Q: What is the target, and what is the starting binder?

A: The target is a ParE-like toxin domain-containing protein from Cedecea sp. NFIX57, possibly just one domain of it. The binder is a 116-residue nanobody, numbered sequentially rather than by an antibody scheme. All structures and binding outcomes here are computed predictions, not measurements.

Target: MPRTNVVEAVPGLTLASPAPPACLSKANRQVMAFREGAHNYCQLKDRRQKGVLKINVGPFWRLFSRNNGESWVLMTHERYDTERKKKR

Starting nanobody: EVKLVESGGGLVQPGGSLRLSCAASGSISSFDDTGWYRQTPGKQRDLVADIDSNGDIFYGDSVKGRFTISRDNTKNTVYLQMNSLKPEDTAVYYCYGITSSSKIYWGQGTQVTVSS

The predicted pose of the binder on its target:
């Protein structure tokens, strides 16, 4: 088995940095819930891009998607704050 | 704007219990997540417990099985039941709430001291 930060149990979820096991477990549950139709996300108001979504994972972690939830990146809230402000 | 006020801290013996409350001045239904963080002097803040708007909960590894978070939306209050307390649980406990826009509100903190 390759040693990576990519989550193998939920396709389309990657990690921008290592996360505590509890946060990773929550992230997996949130992506699965999203795919089953849960409204557990926030659509960001992005002037250039539709389908920019975020899911909170506690106070310091975020799931971020730029493709309407087709794929997600788990990142720290600090990196998310930087990423959501980037112009695309 | 929402103001968060913690209460219920104090001095307790090892093995004892405390219940913390976090009262919000506005509706906690506006939060995606609410929960508790703690600060020990000279150390980084430590996640204690988080509950989201769907009721899904996660705990920091050091408190799992001993602490229970709950929420009462009608009272706009979040609770932390702390059982089997240990000296290493001594900290200032902060309540927080996170909105859908990722704005974080913090309370002022309540001291919990576990000492014989």
């Amino acid at each position: 088995m390759p040693r990576t930060n990519v989550v193998e149990a939920v396709p389309g979820l990657t990690l921008a940095s290592p996360a505590p096991p509890a946060c990773l477990s929550k992230a997996n549950r949130q992506v699965m819930a999203f795919r089953e139709g849960a409204h557990n996300y926030c659509q960001l108001k992005d002037r250039r891009q539709k389908g920019v979504l975020k899911i909170n994972v506690g106070p310091f972690w975020r799931l971020f998607s730029r493709n309407n939830g087709e794929s997600w990146v788990l990142m720290t809230h600090e990196r998310y704050d930087t990423e959501r402000k980037k112009k695309r | 704007e929402v103001k968060l006020v913690e209460s219920g801290g104090g001095l307790v013996q090892p093995g004892g219990s405390l219940r913390l409350s976090c009262a919000a001045s506005g509706s906690i239904s506006s939060f995606d997540d609410t929960g508790w963080y703690r600060q020990t002097p000279g150390k980084q803040r430590d996640l204690v417990a988080d509950i989201d708007s769907n009721g899904d909960i996660f705990y920091g590894d050091s408190v799992k099985g001993r602490f229970t978070i709950s929420r009462d939306n009608t009272k706009n209050t979040v609770y932390l039941q702390m059982n089997s307390l240990k000296p290493e649980d001594t900290a200032v406990y902060y309540c927080y709430g996170i909105t859908s826009s990722s704005k974080i509100y913090w309370g002022q903190g309540t001291q919990v001291t576990v000492s014989s």

Q: Where is the site?

A: It spans the target's helical K26, R29, Q30 and A33, strand residues K54, N56, V57 and R62, and loop residues N40 to C42 and G58 to F60.

Q: Judge the D33N + S102T candidate: does predicted binding drop?

A: No, it holds steady. In the binder's CDR1, N33 gains a hydrogen bond to target N56, while T102 in CDR3 loses serine's bond to target K54. Binder D50 forms a salt bridge with target K26, but D52 and D56 lose theirs. Gains and losses may cancel, and the starting design remains the reference.

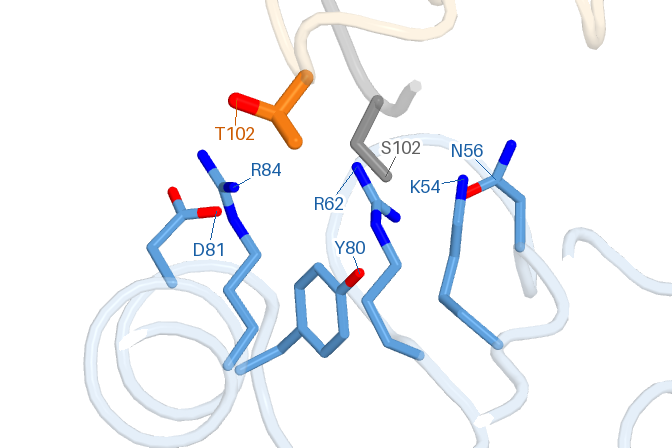
S102->T near target K54, N56 and R62, with the old side chain gray, the new one orange and target residues blue. Throughout, dashed lines are the polar contacts of just the one model drawn; the discussion ignores those that don't recur across predictions.

Q: Does D33->S + D52->Y + D56->W strengthen modelled binding?

A: Yes, and this becomes the reference. Two CDR2 aspartates give up salt bridges to the target helix. In their place, Y52 hydrogen-bonds to target K26, Q30 and N56, and W56 rests against Q30 and A33. Binder S33 bonds to target N56, and D50 pairs with K26. Broad aromatic contact plausibly outweighs exposed charge pairs, though the three substitutions share the credit.

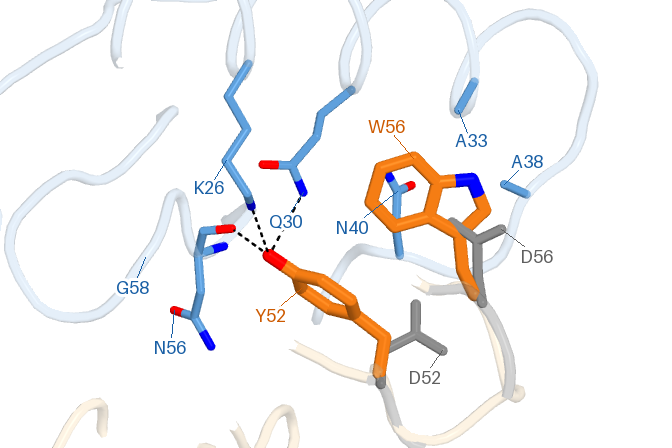
D52->Y + D56->W near target K26, Q30 and A33, with the old binder overlaid on the new pose.

Q: Is S33->D + Y52->F + I104->T a predicted upgrade?

A: No, it's a large downgrade. Binder D33 still bonds to target N56, but F52 lacks tyrosine's hydroxyl and loses its hydrogen bonds, retaining only packing on target N40. In CDR3, T104 gives up isoleucine's contact with target H77. The lost bonds are a reasonable suspect, but no substitution is isolated.

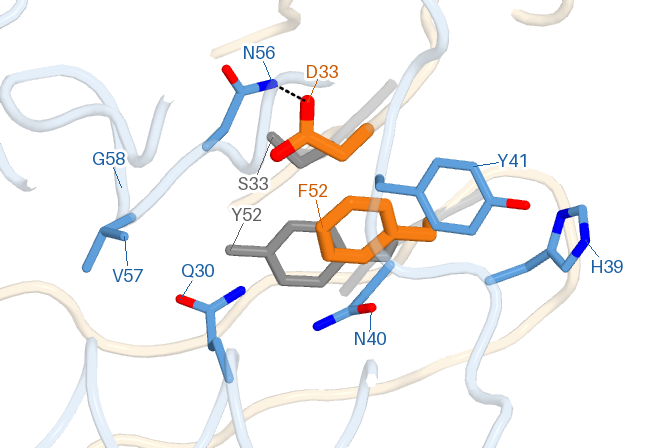
Y52->F + S33->D near target Q30, N40 and N56.

Q: With S33->Q + Y52->G + Y96->N, does computed binding drop?

A: Yes, steeply, and no reliable pose emerges. Glycine removes the binder's Y52 ring, and asparagine replaces the CDR3 ring lying against target G58 and P59. Losing two packing surfaces together may be too much.

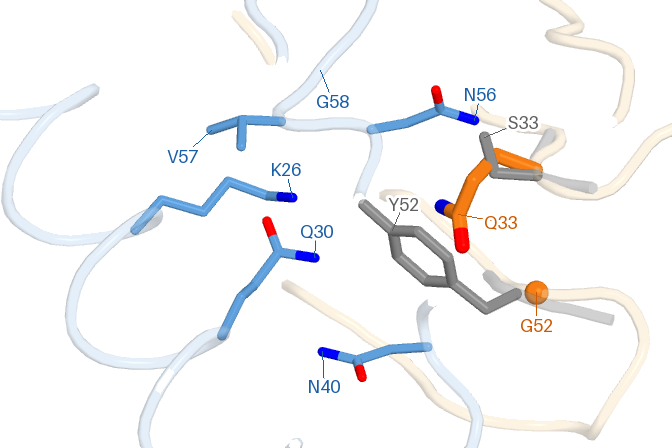
Y52->G + S33->Q overlaid on the earlier pose, near target K26, Q30 and N56.

Q: Does F58->V strengthen predicted binding?

A: No, it gets much weaker. The binder's F58, in CDR2, lies against target K26 and R29, whereas valine reaches only K26. It is probably too short to span both long side chains.

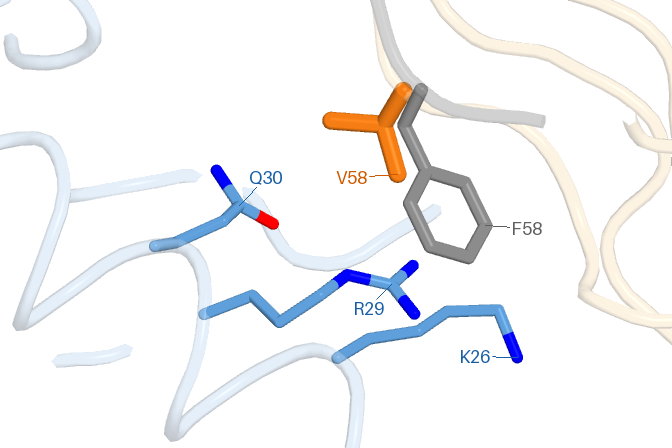
F58->V beside target K26, R29 and Q30.

Q: Is W56->D an upgrade in the model?

A: No, it's a downgrade. Restoring the binder's aspartate removes the packing on target Q30 and A33, leaving only glancing contact with A38 and N40. This isolates tryptophan's contribution, which likely comes from covering the helix with its broad ring.

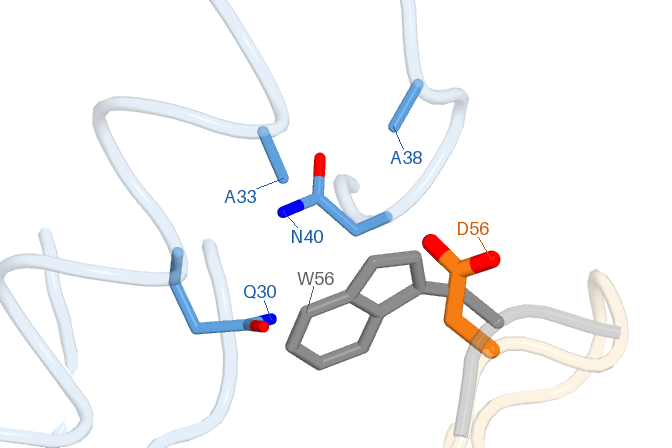
W56->D near target Q30, A33, A38 and N40.

Q: Judge D50->E + F58->Y + Y96->W: does expected binding drop?

A: No, it holds steady, and the reference stays. Binder E50 trades the K26 salt bridge for a hydrogen bond to the target's G58 backbone. Y58 still covers target K26 and R29, and W96 still covers G58 and P59, so these aromatic swaps appear to preserve the packing.

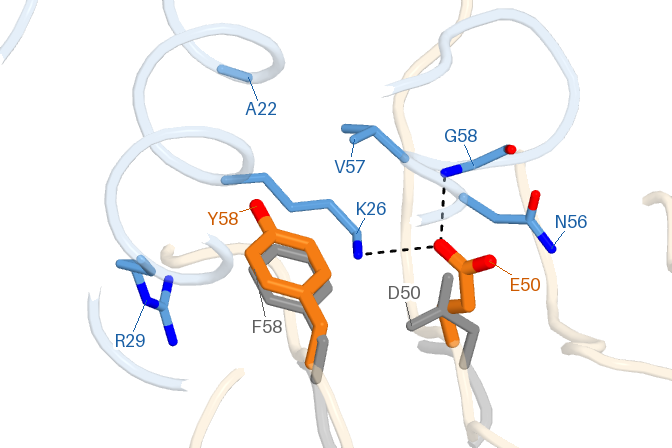
F58->Y + D50->E near target K26, R29 and G58.

Q: Does S33->F + Y52->N strengthen computed binding?

A: No, it stays about the same, so neither is kept. Binder N52 retains only a hydrogen bond to target Q30, but F33 now packs against K26, Q30 and N56 to G58. The new ring may compensate for the lost one.

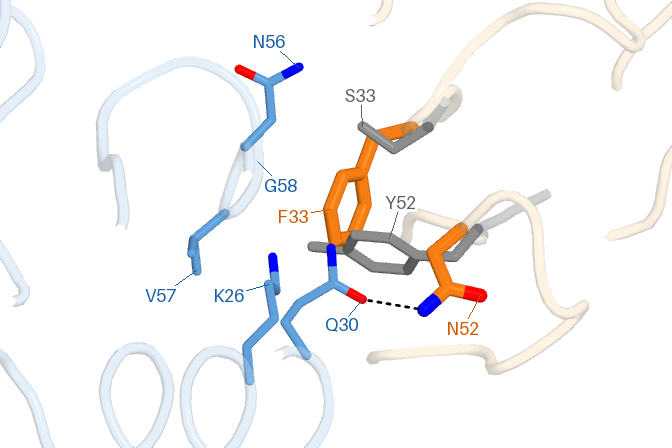
S33->F + Y52->N near target K26, Q30 and N56, with the old binder overlaid on the new pose.

Q: Is Y59->F + Y96->L a predicted upgrade?

A: No, it's a large downgrade, without a dependable pose. The binder's Y59 only grazes target R29, whereas Y96 packs against G58 and P59. Aromatic rings stack well on proline, which makes position 96 the likelier cause, though it is never changed alone.

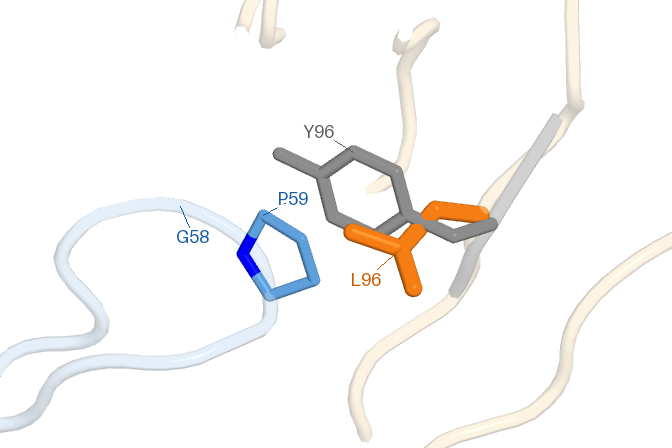
Y96->L overlaid on the earlier pose, beside target G58 and P59.

Q: With S100->I + S101->D, does modelled binding drop?

A: No, it climbs, and both enter the reference. In CDR3, S100 hardly meets the target, whereas I100 packs against N40 and Y41 and makes backbone hydrogen bonds to K54 and N56. D101 only brushes target C42 and K54. The contacts point to isoleucine anchoring the loop, but the pair is not separated.

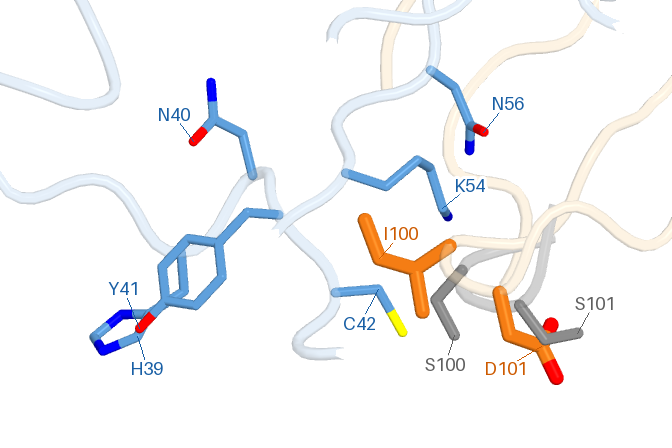
S100->I + S101->D near target N40, Y41 and K54, with the old binder overlaid on the new pose.

Q: Does F58->E strengthen predicted binding?

A: No, it stays about the same and is not adopted. Binder E58 still lies along target K26 and replaces ring packing on R29 with a salt bridge, while a few contacts elsewhere disappear. Unlike valine, glutamate engages both residues, which may be what matters.

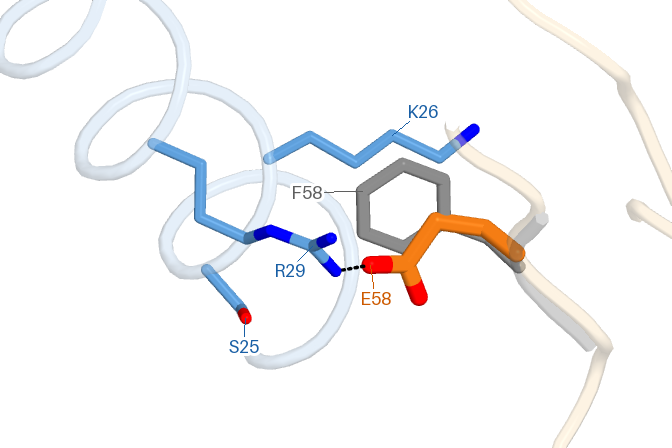
F58->E beside target K26 and R29.

Q: Is S33->D an upgrade by prediction?

A: No, it's a downgrade. In this reference, either side chain at binder position 33 only skims target G58, so the contacts don't explain the loss.

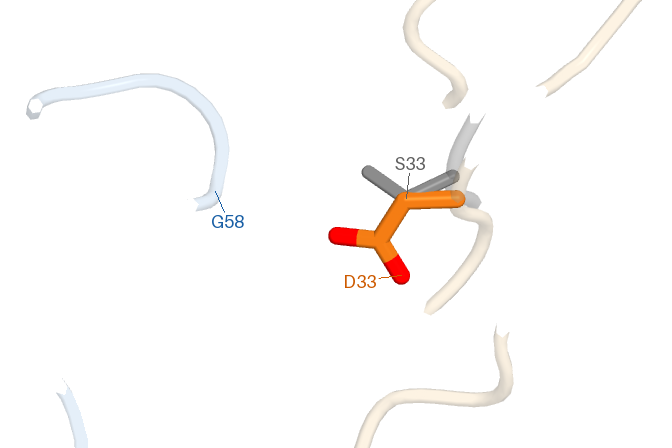
S33->D near target G58.

Q: Judge S102->P + I104->F: does computed binding drop?

A: Yes, sharply. Binder S102 hydrogen-bonds to target K54, N56 and R62, which proline's side chain cannot do, and I98 and I100 lose some packing too. F104 touches target P59 just as isoleucine does, so the broken polar network is the more apparent cause.

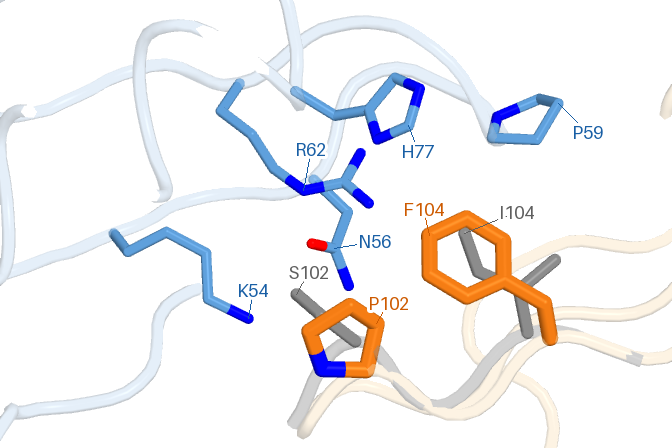
S102->P + I104->F near target K54, N56, P59 and R62.

Q: Does D32->I + Y52->T + W56->N strengthen modelled binding?

A: No, it gets far weaker, and the pose is uncertain. Isoleucine cannot make binder D32's hydrogen bond to target N56. Also gone are the Y52 ring, now against target K26 and bonded to the G58 backbone, and the W56 ring over R29, Q30 and A33. Any of these losses could contribute.

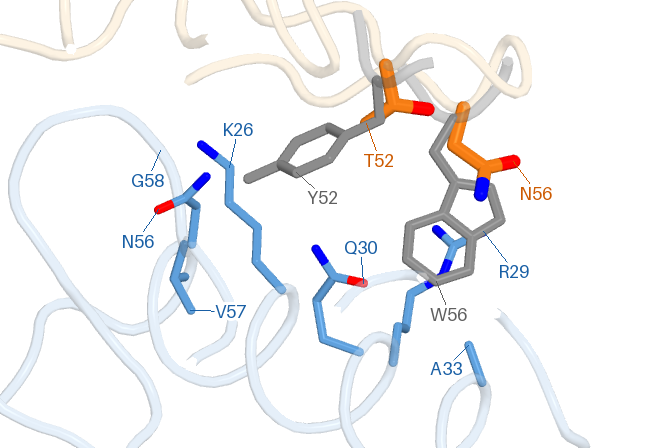
Y52->T + W56->N overlaid on the earlier pose, near target K26, Q30 and A33.

Q: Is W56->P + F58->M a predicted upgrade?

A: No, it's a large downgrade. The pose shifts, with binder P56 leaving the helix for target H39 and N40. M58 touches target K26, Q30 and V57 but misses R29, and binder D50 loses its salt bridge. The two rings apparently help hold CDR2 in place.

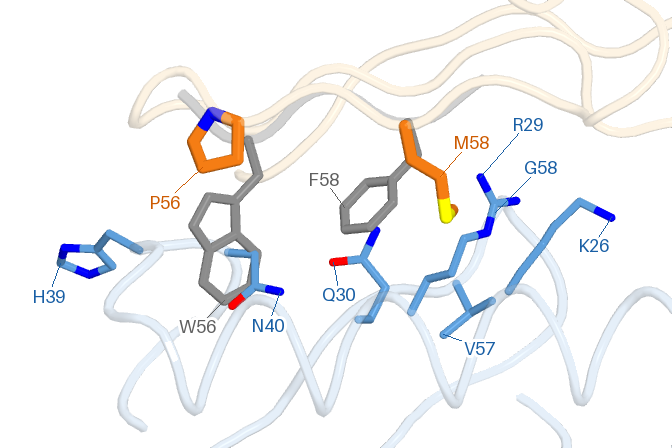
F58->M + W56->P near target K26, R29 and N40, with the old binder overlaid on the new pose.

Q: With F58->I + I104->L, does expected binding drop?

A: Yes, it drops. Binder L104 keeps the contact with target P59, but I58 packs on K26 and Q30 and misses R29, and the D50 salt bridge disappears. This fits the idea that position 58 needs to reach R29.

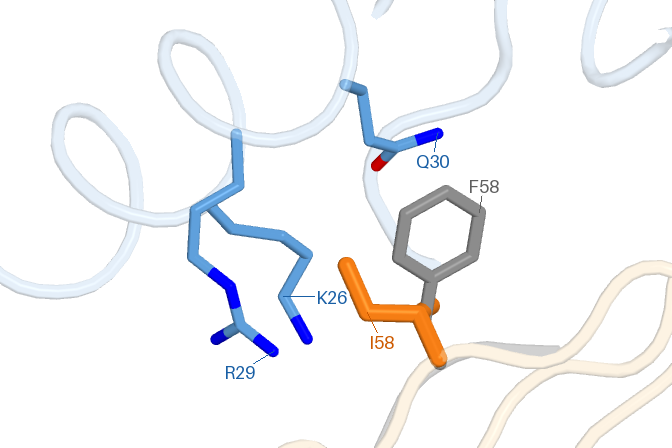
F58->I near target K26, R29 and Q30, with the old binder overlaid on the new pose.

Q: Does D50->S + I104->W strengthen computed binding?

A: No, it gets much weaker, and no convincing pose is found. Serine removes the binder's charged partner for target K26, while tryptophan adds bulk beside P59. Lost charge, crowding or both could be responsible.

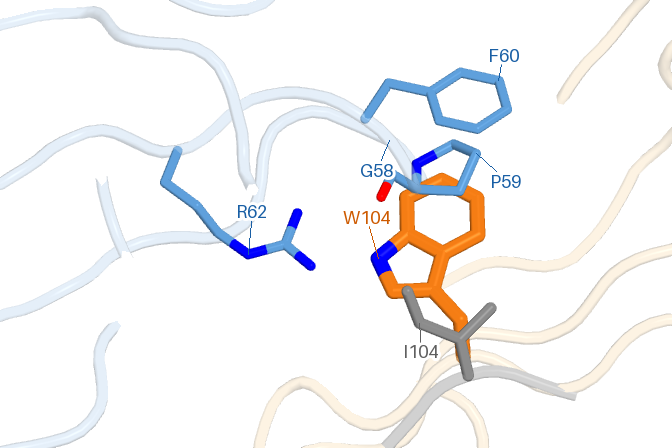
I104->W overlaid on the earlier pose, near target P59, F60 and R62.

Q: Is I104->T an upgrade in the model?

A: Yes, and it becomes the reference. Binder T104 makes only light contact with target P59 and R62, where isoleucine packs on P59, and I100 loses its backbone bond to target N56. The contacts don't explain the gain. It does suggest that the earlier loss with threonine came from its companion substitutions or the different background.

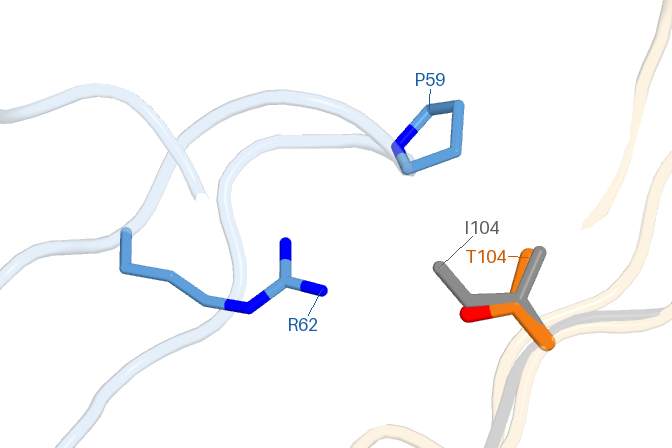
I104->T near target P59 and R62.

Q: Judge Y52->H + D101->Q: does predicted binding drop?

A: Yes, heavily, so the reference stands. Binder H52 loses tyrosine's contacts with target K26 and G58 and lies against N40, while Q101 finds no consistent partner. The pose shifts, taking binder I100 off target N40 and Y41. The shorter ring may fail to position the binder, though the lost charge could also matter.

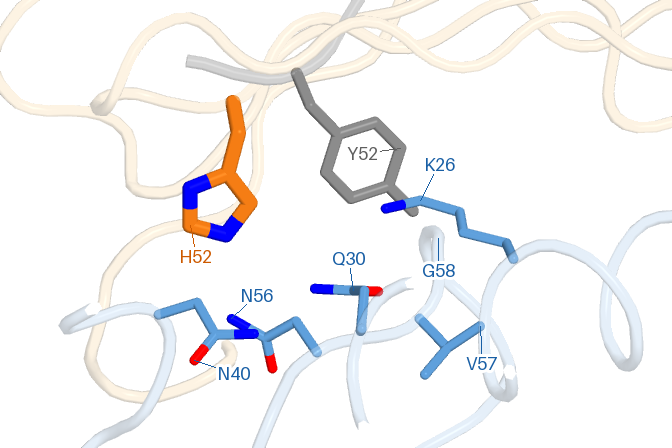
Y52->H near target K26, N40 and G58.

Q: Which design is best overall?

A: The one carrying D33->S + D52->Y + D56->W + S100->I + S101->D + I104->T. It is predicted to bind far better than the start, with a confidently modelled interface.

Final nanobody: EVKLVESGGGLVQPGGSLRLSCAASGSISSFDSTGWYRQTPGKQRDLVADIYSNGWIFYGDSVKGRFTISRDNTKNTVYLQMNSLKPEDTAVYYCYGITIDSKTYWGQGTQVTVSS

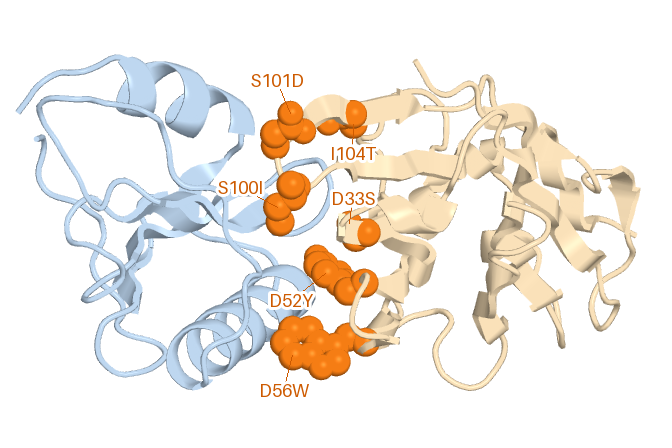
The final complex, with the target pale blue, the binder pale orange and the side chains that differ from the start as orange spheres.

Q: What does this target want from a binder?

A: Against the target helix, the predictions favor tyrosine at binder position 52, tryptophan at 56, an aromatic or glutamate at 58 that reaches both K26 and R29, and an acidic residue at 50. Around target K54, N56 and R62, they favor hydrogen bonds from binder D32, S102 and the CDR3 backbone, with I100 packed against target N40 and Y41. Target P59 and F60 suit aromatic cover from binder position 96 and framework residues Y37 and W106, with threonine preferred at 104.

They disfavor aspartate at binder positions 33 and 56, and valine at 58. On the weaker evidence of combined substitutions, they also disfavor other aliphatic residues at 58, proline at 56 or 102, large rings at 104, and removing the ring at 52 or 96 without replacing its contacts.